The starting design is a 118-residue nanobody that sits against a largely helical face of its target, MacpA.

Target sequence: MNPERRNMYMEEIYTFVVSTLASSCKVQPGDIEPTTNLFADLGIDSVDFLDAVFCIEKHYDIRIPVGQWMSAVNEGNAAMTDYFVMEHFVAQIAARAAASA

Starting binder: EVQLLESGGGEVQPGGSLRLSCAASGFTVSSYDMHWYRQAPGKQREWVSTIFVLGFKLYAESVKGRFTISRDNAKNTLYLQMSSLRAEDTAVYYCARRDRGIVSGLVWGQGTLVTVKP

Here is the predicted structure of the unmutated complex.
């Protein structure tokens, strides 16, 4: 894949995710930055977050295994930052969207 | 109508333990994600821990292994068990819940002061 085209695709995903989180989780788009921790920095509601995830899954025709991520973090097999910092969250979505295409 | 009342703070020596309580009224603790935050004098509020509706727990790296979040649904109370306390844990501790209304934001209590003597 052309690096310039991949960068544009990543930016499109980032923008969509920001908009979706802002709408579903009732947070300001301006409070979301690439380094933002969705739970630690924003304290978003998990019910609202799952609704945002559902919207993202539908938009890209992918599955985002949030339950598996949470279990891994709770079991000490992953860090919260592996999945729930914005840039890492978007990277997970992008990888799945690319594999599904 | 939603109220959160923190208690259990005090002075401790380094390496000591405290258990903080957050008595909730106006809602059922088990129906919401519940959070602990802290604020040291002159610093920004810092997230400490979350217990999710489904029971998953998250901790800031600075407290992982030393603090335990829990809740008692019969008493409608959130807890933070703190152990191996350090001087840098000195702060006012707040419990919090996110408001699910159109105007979103955290609802938190008045806080309870924890002082770990150097």

Numbering is sequential along each chain and follows no antibody scheme. The binder's CDR2 lays Phe52, Phe56 and Leu58 around target Met70, with framework Trp47 alongside on target Ala40 and Met80. Asp33 in CDR1 hydrogen-bonds to target Ser46, while CDR3 reaches the target loops carrying Lys26 and Gly43 through Asp45. All structures and binding effects here are computed, so experiments might show something different.

## Gly101 in CDR3

For Gly101→Glu, the predicted call is better binding. The glycine only grazes target Lys26, and the glutamate has no lasting contact of its own. Nearby, however, binder Val103 now rests on Lys26 and binder Ser104 pairs with it backbone to backbone, so the benefit may come from how the loop sits. This mutant becomes the working design.

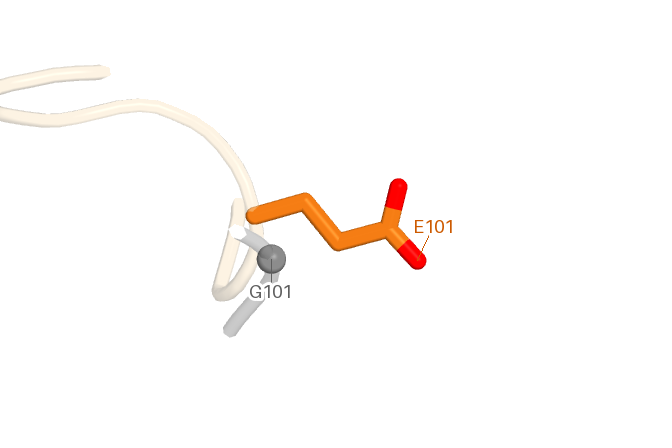
Gly101→Glu, with the old residue gray and the new one orange; target residues, blue in other close-ups, are too distant to draw. Each close-up shows one of several predicted models, with close polar atoms joined by dashes; only those that persist from model to model count as bonds in the text.

## A hydroxyl at 56

Under Phe56→Tyr, predicted affinity holds steady. Phenylalanine lies against target Met70, Ser71 and Asn74; tyrosine keeps Met70 and Asn74 and meets Ser71 through a hydrogen bond instead. That bond may only repay the cost of taking the hydroxyl out of water. Phe56 stays.

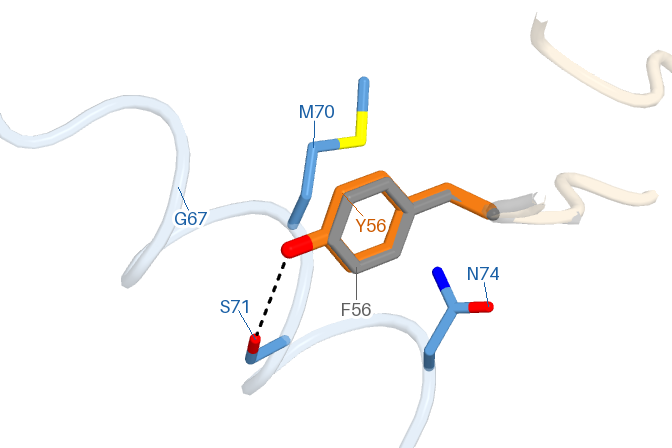
Phe56→Tyr beside target Met70, Ser71 and Asn74.

## Glycine at 56

Modelled binding by the Phe56→Gly mutant trails the working design by a wide margin. With no ring to cover target Met70, Ser71 and Asn74, the binder cannot be placed reliably. Lost packing and a more flexible CDR2 are both plausible causes.

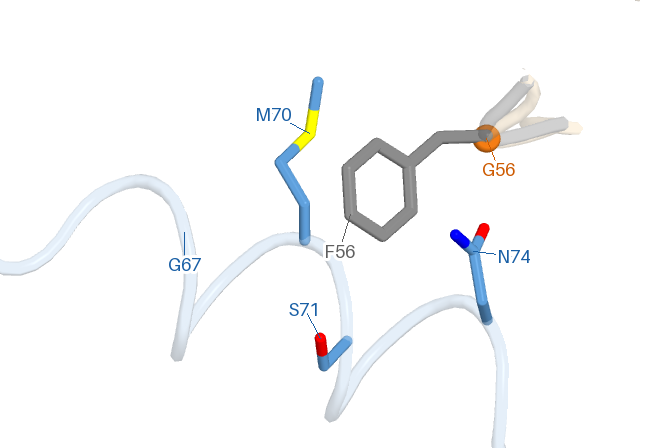
Phe56→Gly beside target Met70, Ser71 and Asn74.

## Arg98 in CDR3

Arg98→Phe is evaluated next, and the prediction is unfavorable. Arginine hydrogen-bonds to the backbone of target Cys25, Leu42 and Gly43, whereas phenylalanine merely leans on Asp45. Backbone carbonyls need donors, which a phenyl ring cannot supply, and that probably explains the loss. Arg98 is retained.

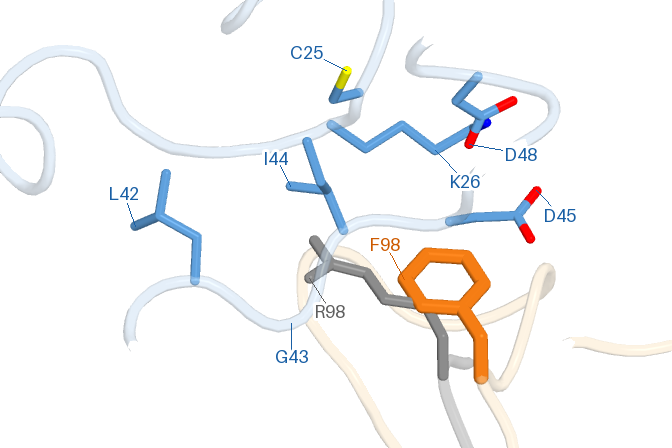
Arg98→Phe among target Cys25, Leu42, Gly43 and Asp45.

## Leu58 in CDR2

Honestly, the Leu58→Phe mutant looks like a large improvement in predicted binding. In the working design, leucine touches target Phe39, Met70 and Met80. Phenylalanine keeps these and also reaches Val73 and Phe84, suggesting that the larger, flat ring fills this hydrophobic patch more completely. The working design now carries Gly101→Glu/Leu58→Phe.

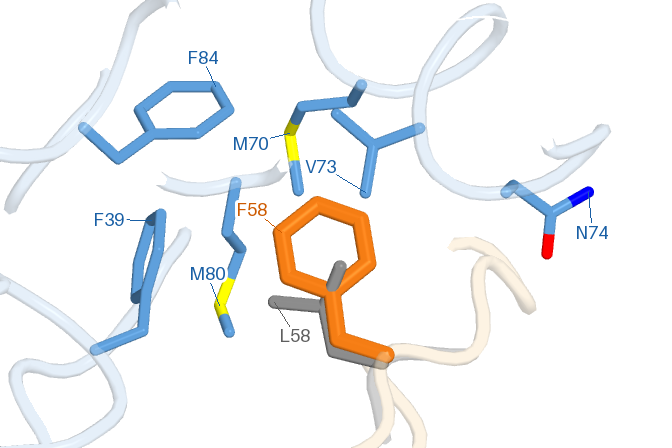
Leu58→Phe among target Phe39, Met70, Val73, Met80 and Phe84.

## Gly55 in CDR2

Carrying Gly55→Asp, the binder is expected to hold the target about as well as the working design does. Glycine and aspartate alike only brush target Asn74, so the added carboxylate apparently finds little to help or hinder. Gly55 stays.

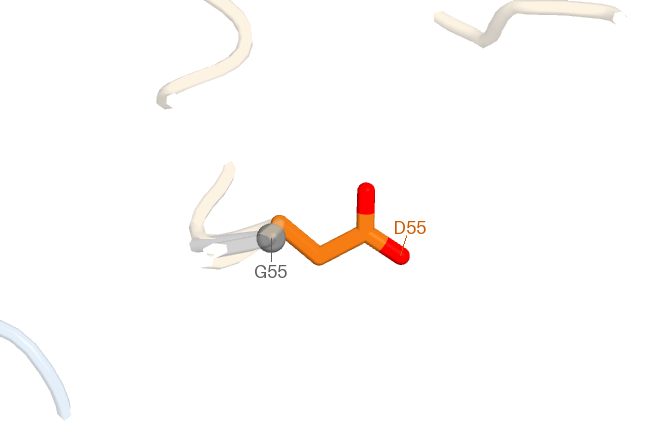
Gly55→Asp, with no target residue near enough to draw.

## Tyrosine at 56 beside Phe58

For Phe56→Tyr, now with Phe58 present, the computed call is worse binding. Tyrosine preserves the packing against target Met70, Ser71 and Asn74 and adds a hydrogen bond to Ser71, so the contacts do not explain the decline. The same replacement is neutral beside Leu58, a reminder that an outcome can depend on the surrounding sequence. Phe56 is kept.

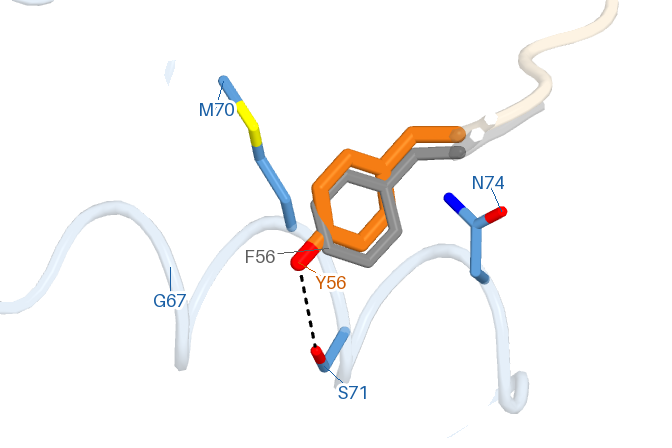
Phe56→Tyr with target Gly67, Met70, Ser71 and Asn74.

## Phenylalanine at 98 with Phe58

Under Arg98→Phe, modelled affinity goes down in this background too. Arginine's hydrogen bonds to the backbone of target Leu42 and Gly43 give way to a ring resting on Ile44 and Asp45. Binder Arg100 gains a salt bridge to target Asp48, but that seems not to compensate. Arg98 remains.

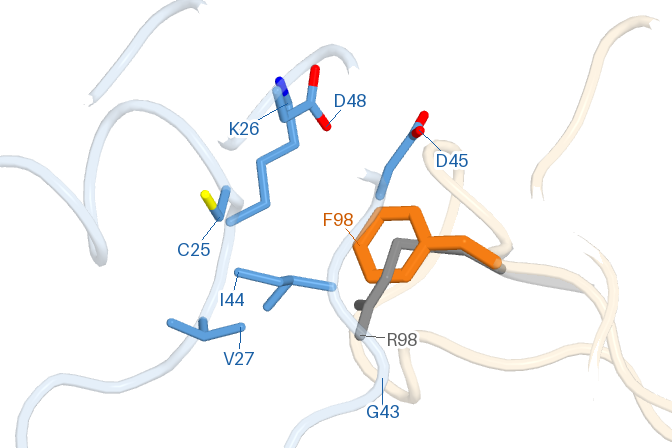
Arg98→Phe near target Gly43, Ile44, Asp45 and Asp48.

## Lys57 in CDR2

Predicted binding by the Lys57→Thr mutant falls far behind the working design. Both residues hydrogen-bond to target Asn74 through their own backbone, leaving no clear explanation in the contacts. A β-branched threonine might disturb the strand between binder Phe56 and Phe58, or the lost charge might matter.

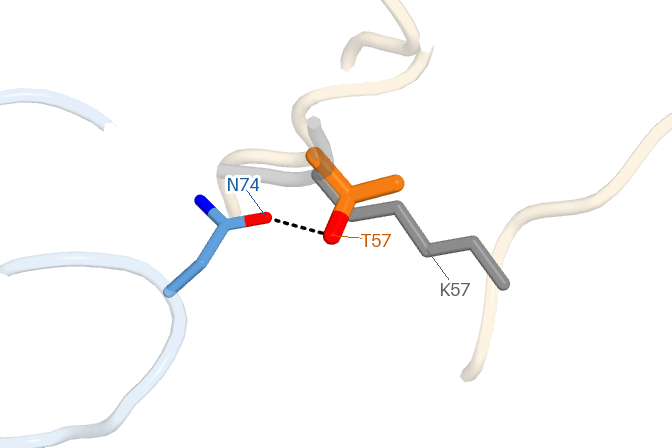
Lys57→Thr beside target Asn74.

## Ser104 in CDR3

When Ser104→Asn is evaluated for binding, the prediction is neutral. The main-chain hydrogen bond to target Lys26 survives, and asparagine adds a bond to target Asp31. Binder Arg98 also picks up target Ile44, and binder Arg100 meets Asp45 and Val47. These extra contacts bring no evident net benefit, and Ser104 stays.

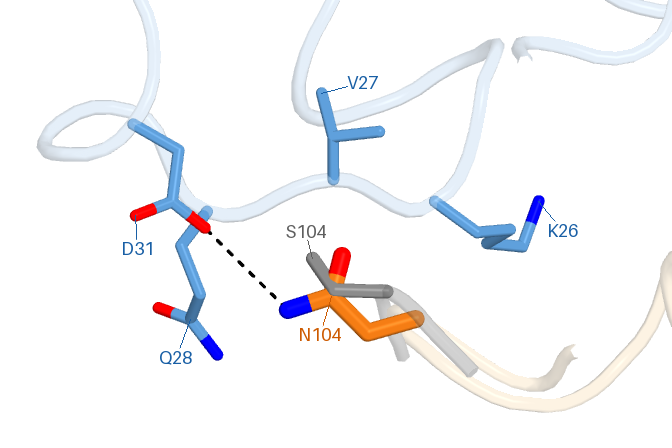
Ser104→Asn near target Lys26, Val27, Gln28 and Asp31.

## Lysine at 104

The Ser104→Lys mutant looks like a step backward in modelled binding. The backbone pairing with target Lys26, shared by serine and asparagine, disappears, and lysine finds no stable partner. A long, positive side chain may sit poorly near Lys26 and shift the loop away. Serine is kept.

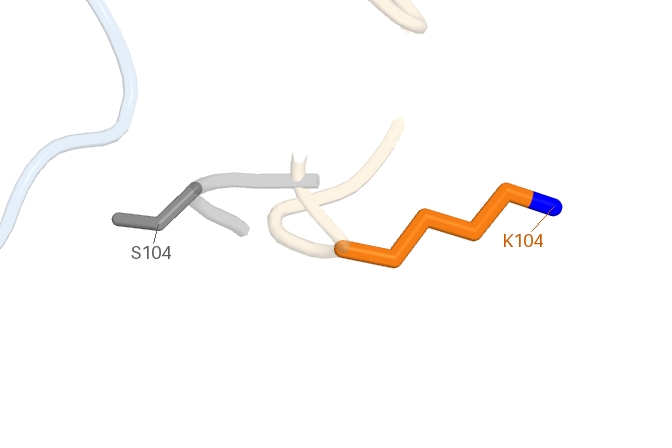
Ser104→Lys, with the old binder laid onto the new pose and no target residue near enough to draw.

## Leu54 in CDR2

With Leu54→Phe, the binder is probably no different from the working design in predicted affinity. Leucine has no persistent contact, while phenylalanine reaches target Ser46 and Leu50. This packing may be too peripheral to count for much, and Leu54 stays.

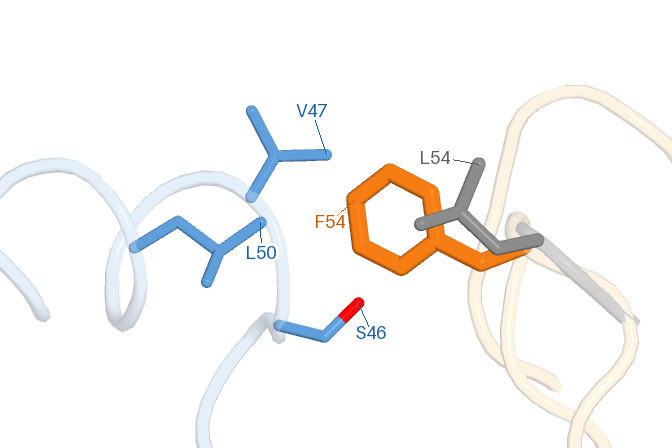
Leu54→Phe beside target Ser46, Val47 and Leu50.

## Asp33 in CDR1

For Asp33→Asn, the predicted call is far worse binding. Aspartate nestles against target Ser46, hydrogen-bonding to its side chain and backbone despite the like charge of target Asp45 nearby. Asparagine would remove that repulsion, yet yields no trustworthy bound arrangement. The likely reading is that the carboxylate, the stronger hydrogen-bond acceptor, is worth more than the repulsion costs. Asp33 remains.

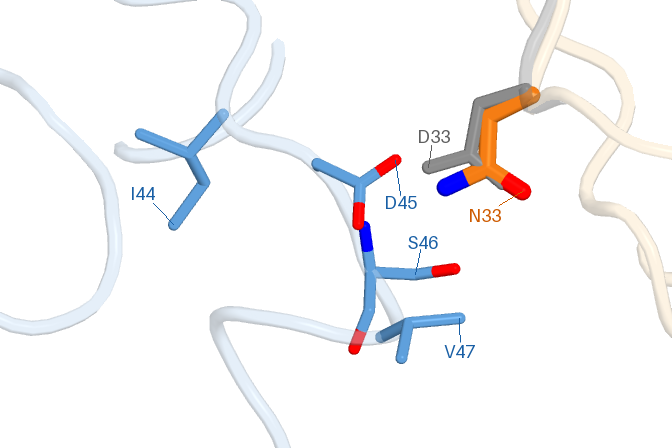
Asp33→Asn laid onto the earlier design's pose, near target Ile44, Asp45, Ser46 and Val47.

## Tyr59 in CDR2

Under Tyr59→Ile, computed affinity is essentially unchanged. Tyrosine only skims target Met80 and isoleucine makes no sustained contact, consistent with a position at the rim. Binder Ser104 gains a hydrogen bond to target Asp31, again a contact with no visible payoff. Tyr59 stays.

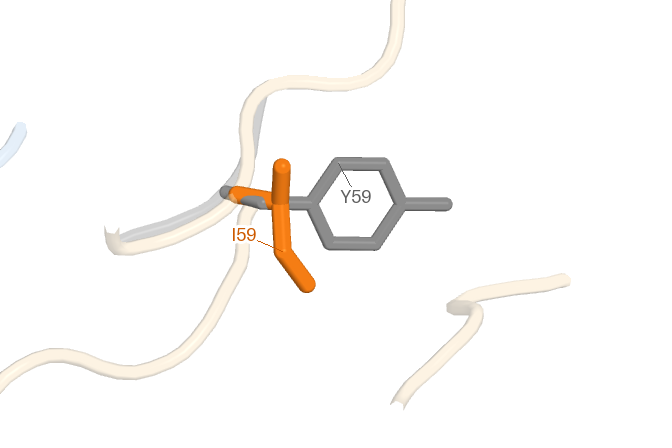
Tyr59→Ile, with no target residue near enough to draw.

## Phe52 in CDR2

Modelled binding by the Phe52→Leu mutant trails that of the working design. Leucine touches target Phe39, Ser46 and Met70 just as the ring does, and binder Ser104 gains a bond to target Asp31. However, binder Phe58 loses target Phe84, which suggests that the shape at 52 helps seat the neighboring ring.

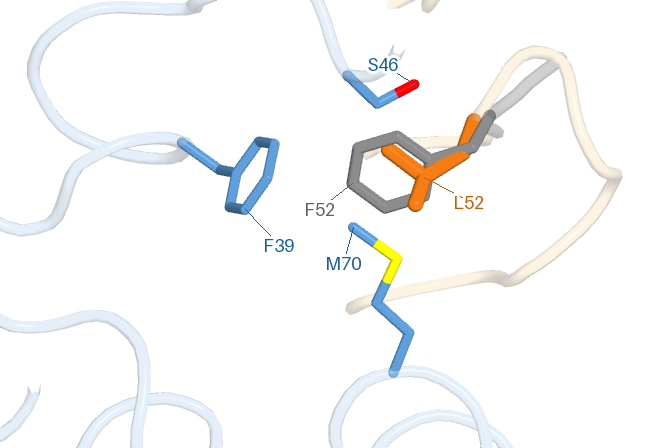
Phe52→Leu against target Phe39, Ser46 and Met70.

## Tryptophan at 52

Evaluating Phe52→Trp gives a strongly unfavorable binding prediction. Tryptophan also retains target Phe39, Ser46 and Met70, but binder Phe58 now loses both Phe39 and Phe84. New contacts from binder Arg98 to target Cys25, Lys26 and Ile44 do not make up the difference. Smaller and larger side chains both appear to unsettle the hydrophobic cluster, and Phe52 is kept.

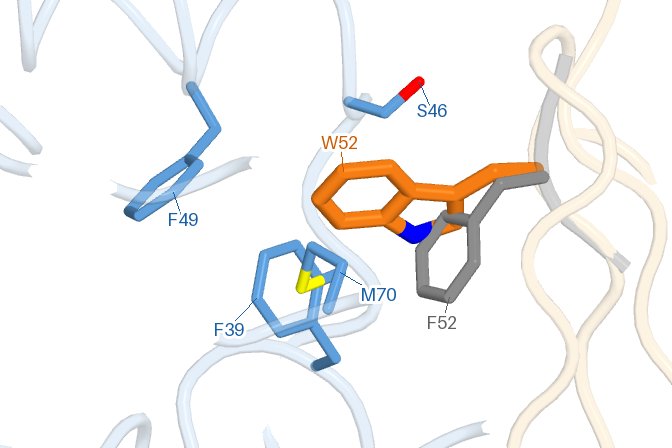
Phe52→Trp against target Phe39, Ser46, Phe49 and Met70.

## Valine at 58

Carrying Phe58→Val, the binder is expected to be much weaker than the working design. Where phenylalanine spans target Phe39, Met70, Val73, Met80 and Phe84, valine reaches only Met80, which binder Trp47 now loses. New hydrogen bonds from binder Tyr37 to the target Ala40 backbone and from binder Ser104 to target Asp31 do not rescue it. Together with leucine, valine suggests that this site needs reach as well as hydrophobicity.

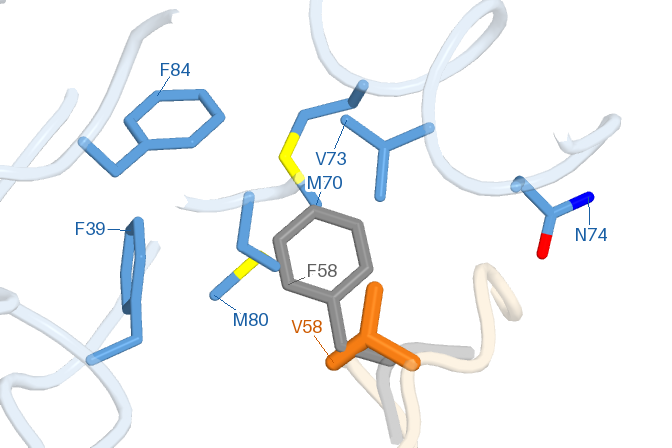
Phe58→Val among target Phe39, Met70, Val73, Met80 and Phe84.

## What the predictions favor

The best-ranked design carries Gly101→Glu/Leu58→Phe. It is predicted to bind far better than the start, with a confidently modelled interface.

Its sequence: EVQLLESGGGEVQPGGSLRLSCAASGFTVSSYDMHWYRQAPGKQREWVSTIFVLGFKFYAESVKGRFTISRDNAKNTLYLQMSSLRAEDTAVYYCARRDREIVSGLVWGQGTLVTVKP

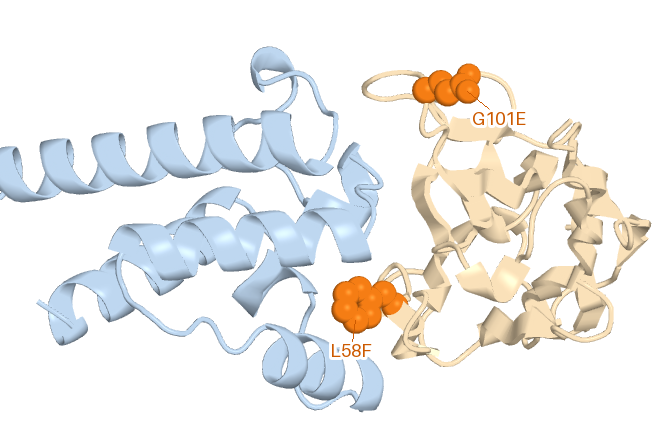
The final complex, with MacpA pale blue, the binder pale orange, and the side chains of binder Glu101 and Phe58 as orange spheres.

Against MacpA, the predictions favor a closely fitted aromatic cluster on the hydrophobic surface around target Phe39, Met70 and Met80. Binder position 58 does best with the reach of phenylalanine, and 52 prefers phenylalanine to both leucine and tryptophan. Position 56 appears to need its ring, with an added hydroxyl neutral at best.

Around that cluster, they favor specific polar partners: a carboxylate at binder 33 for target Ser46, arginine at 98 for the backbone of target Leu42 and Gly43, and a small polar residue at 104 that preserves the pairing with target Lys26. Glutamate is preferred to glycine at 101, and lysine to threonine at 57, perhaps for indirect reasons.

The replacements to avoid are those that shrink or overfill the aromatic cluster, remove the charged groups at 33 or 98, or put lysine at 104. Binder positions 54, 55 and 59 tolerate the replacements tried, but extra contacts at the edge bring no predicted gain.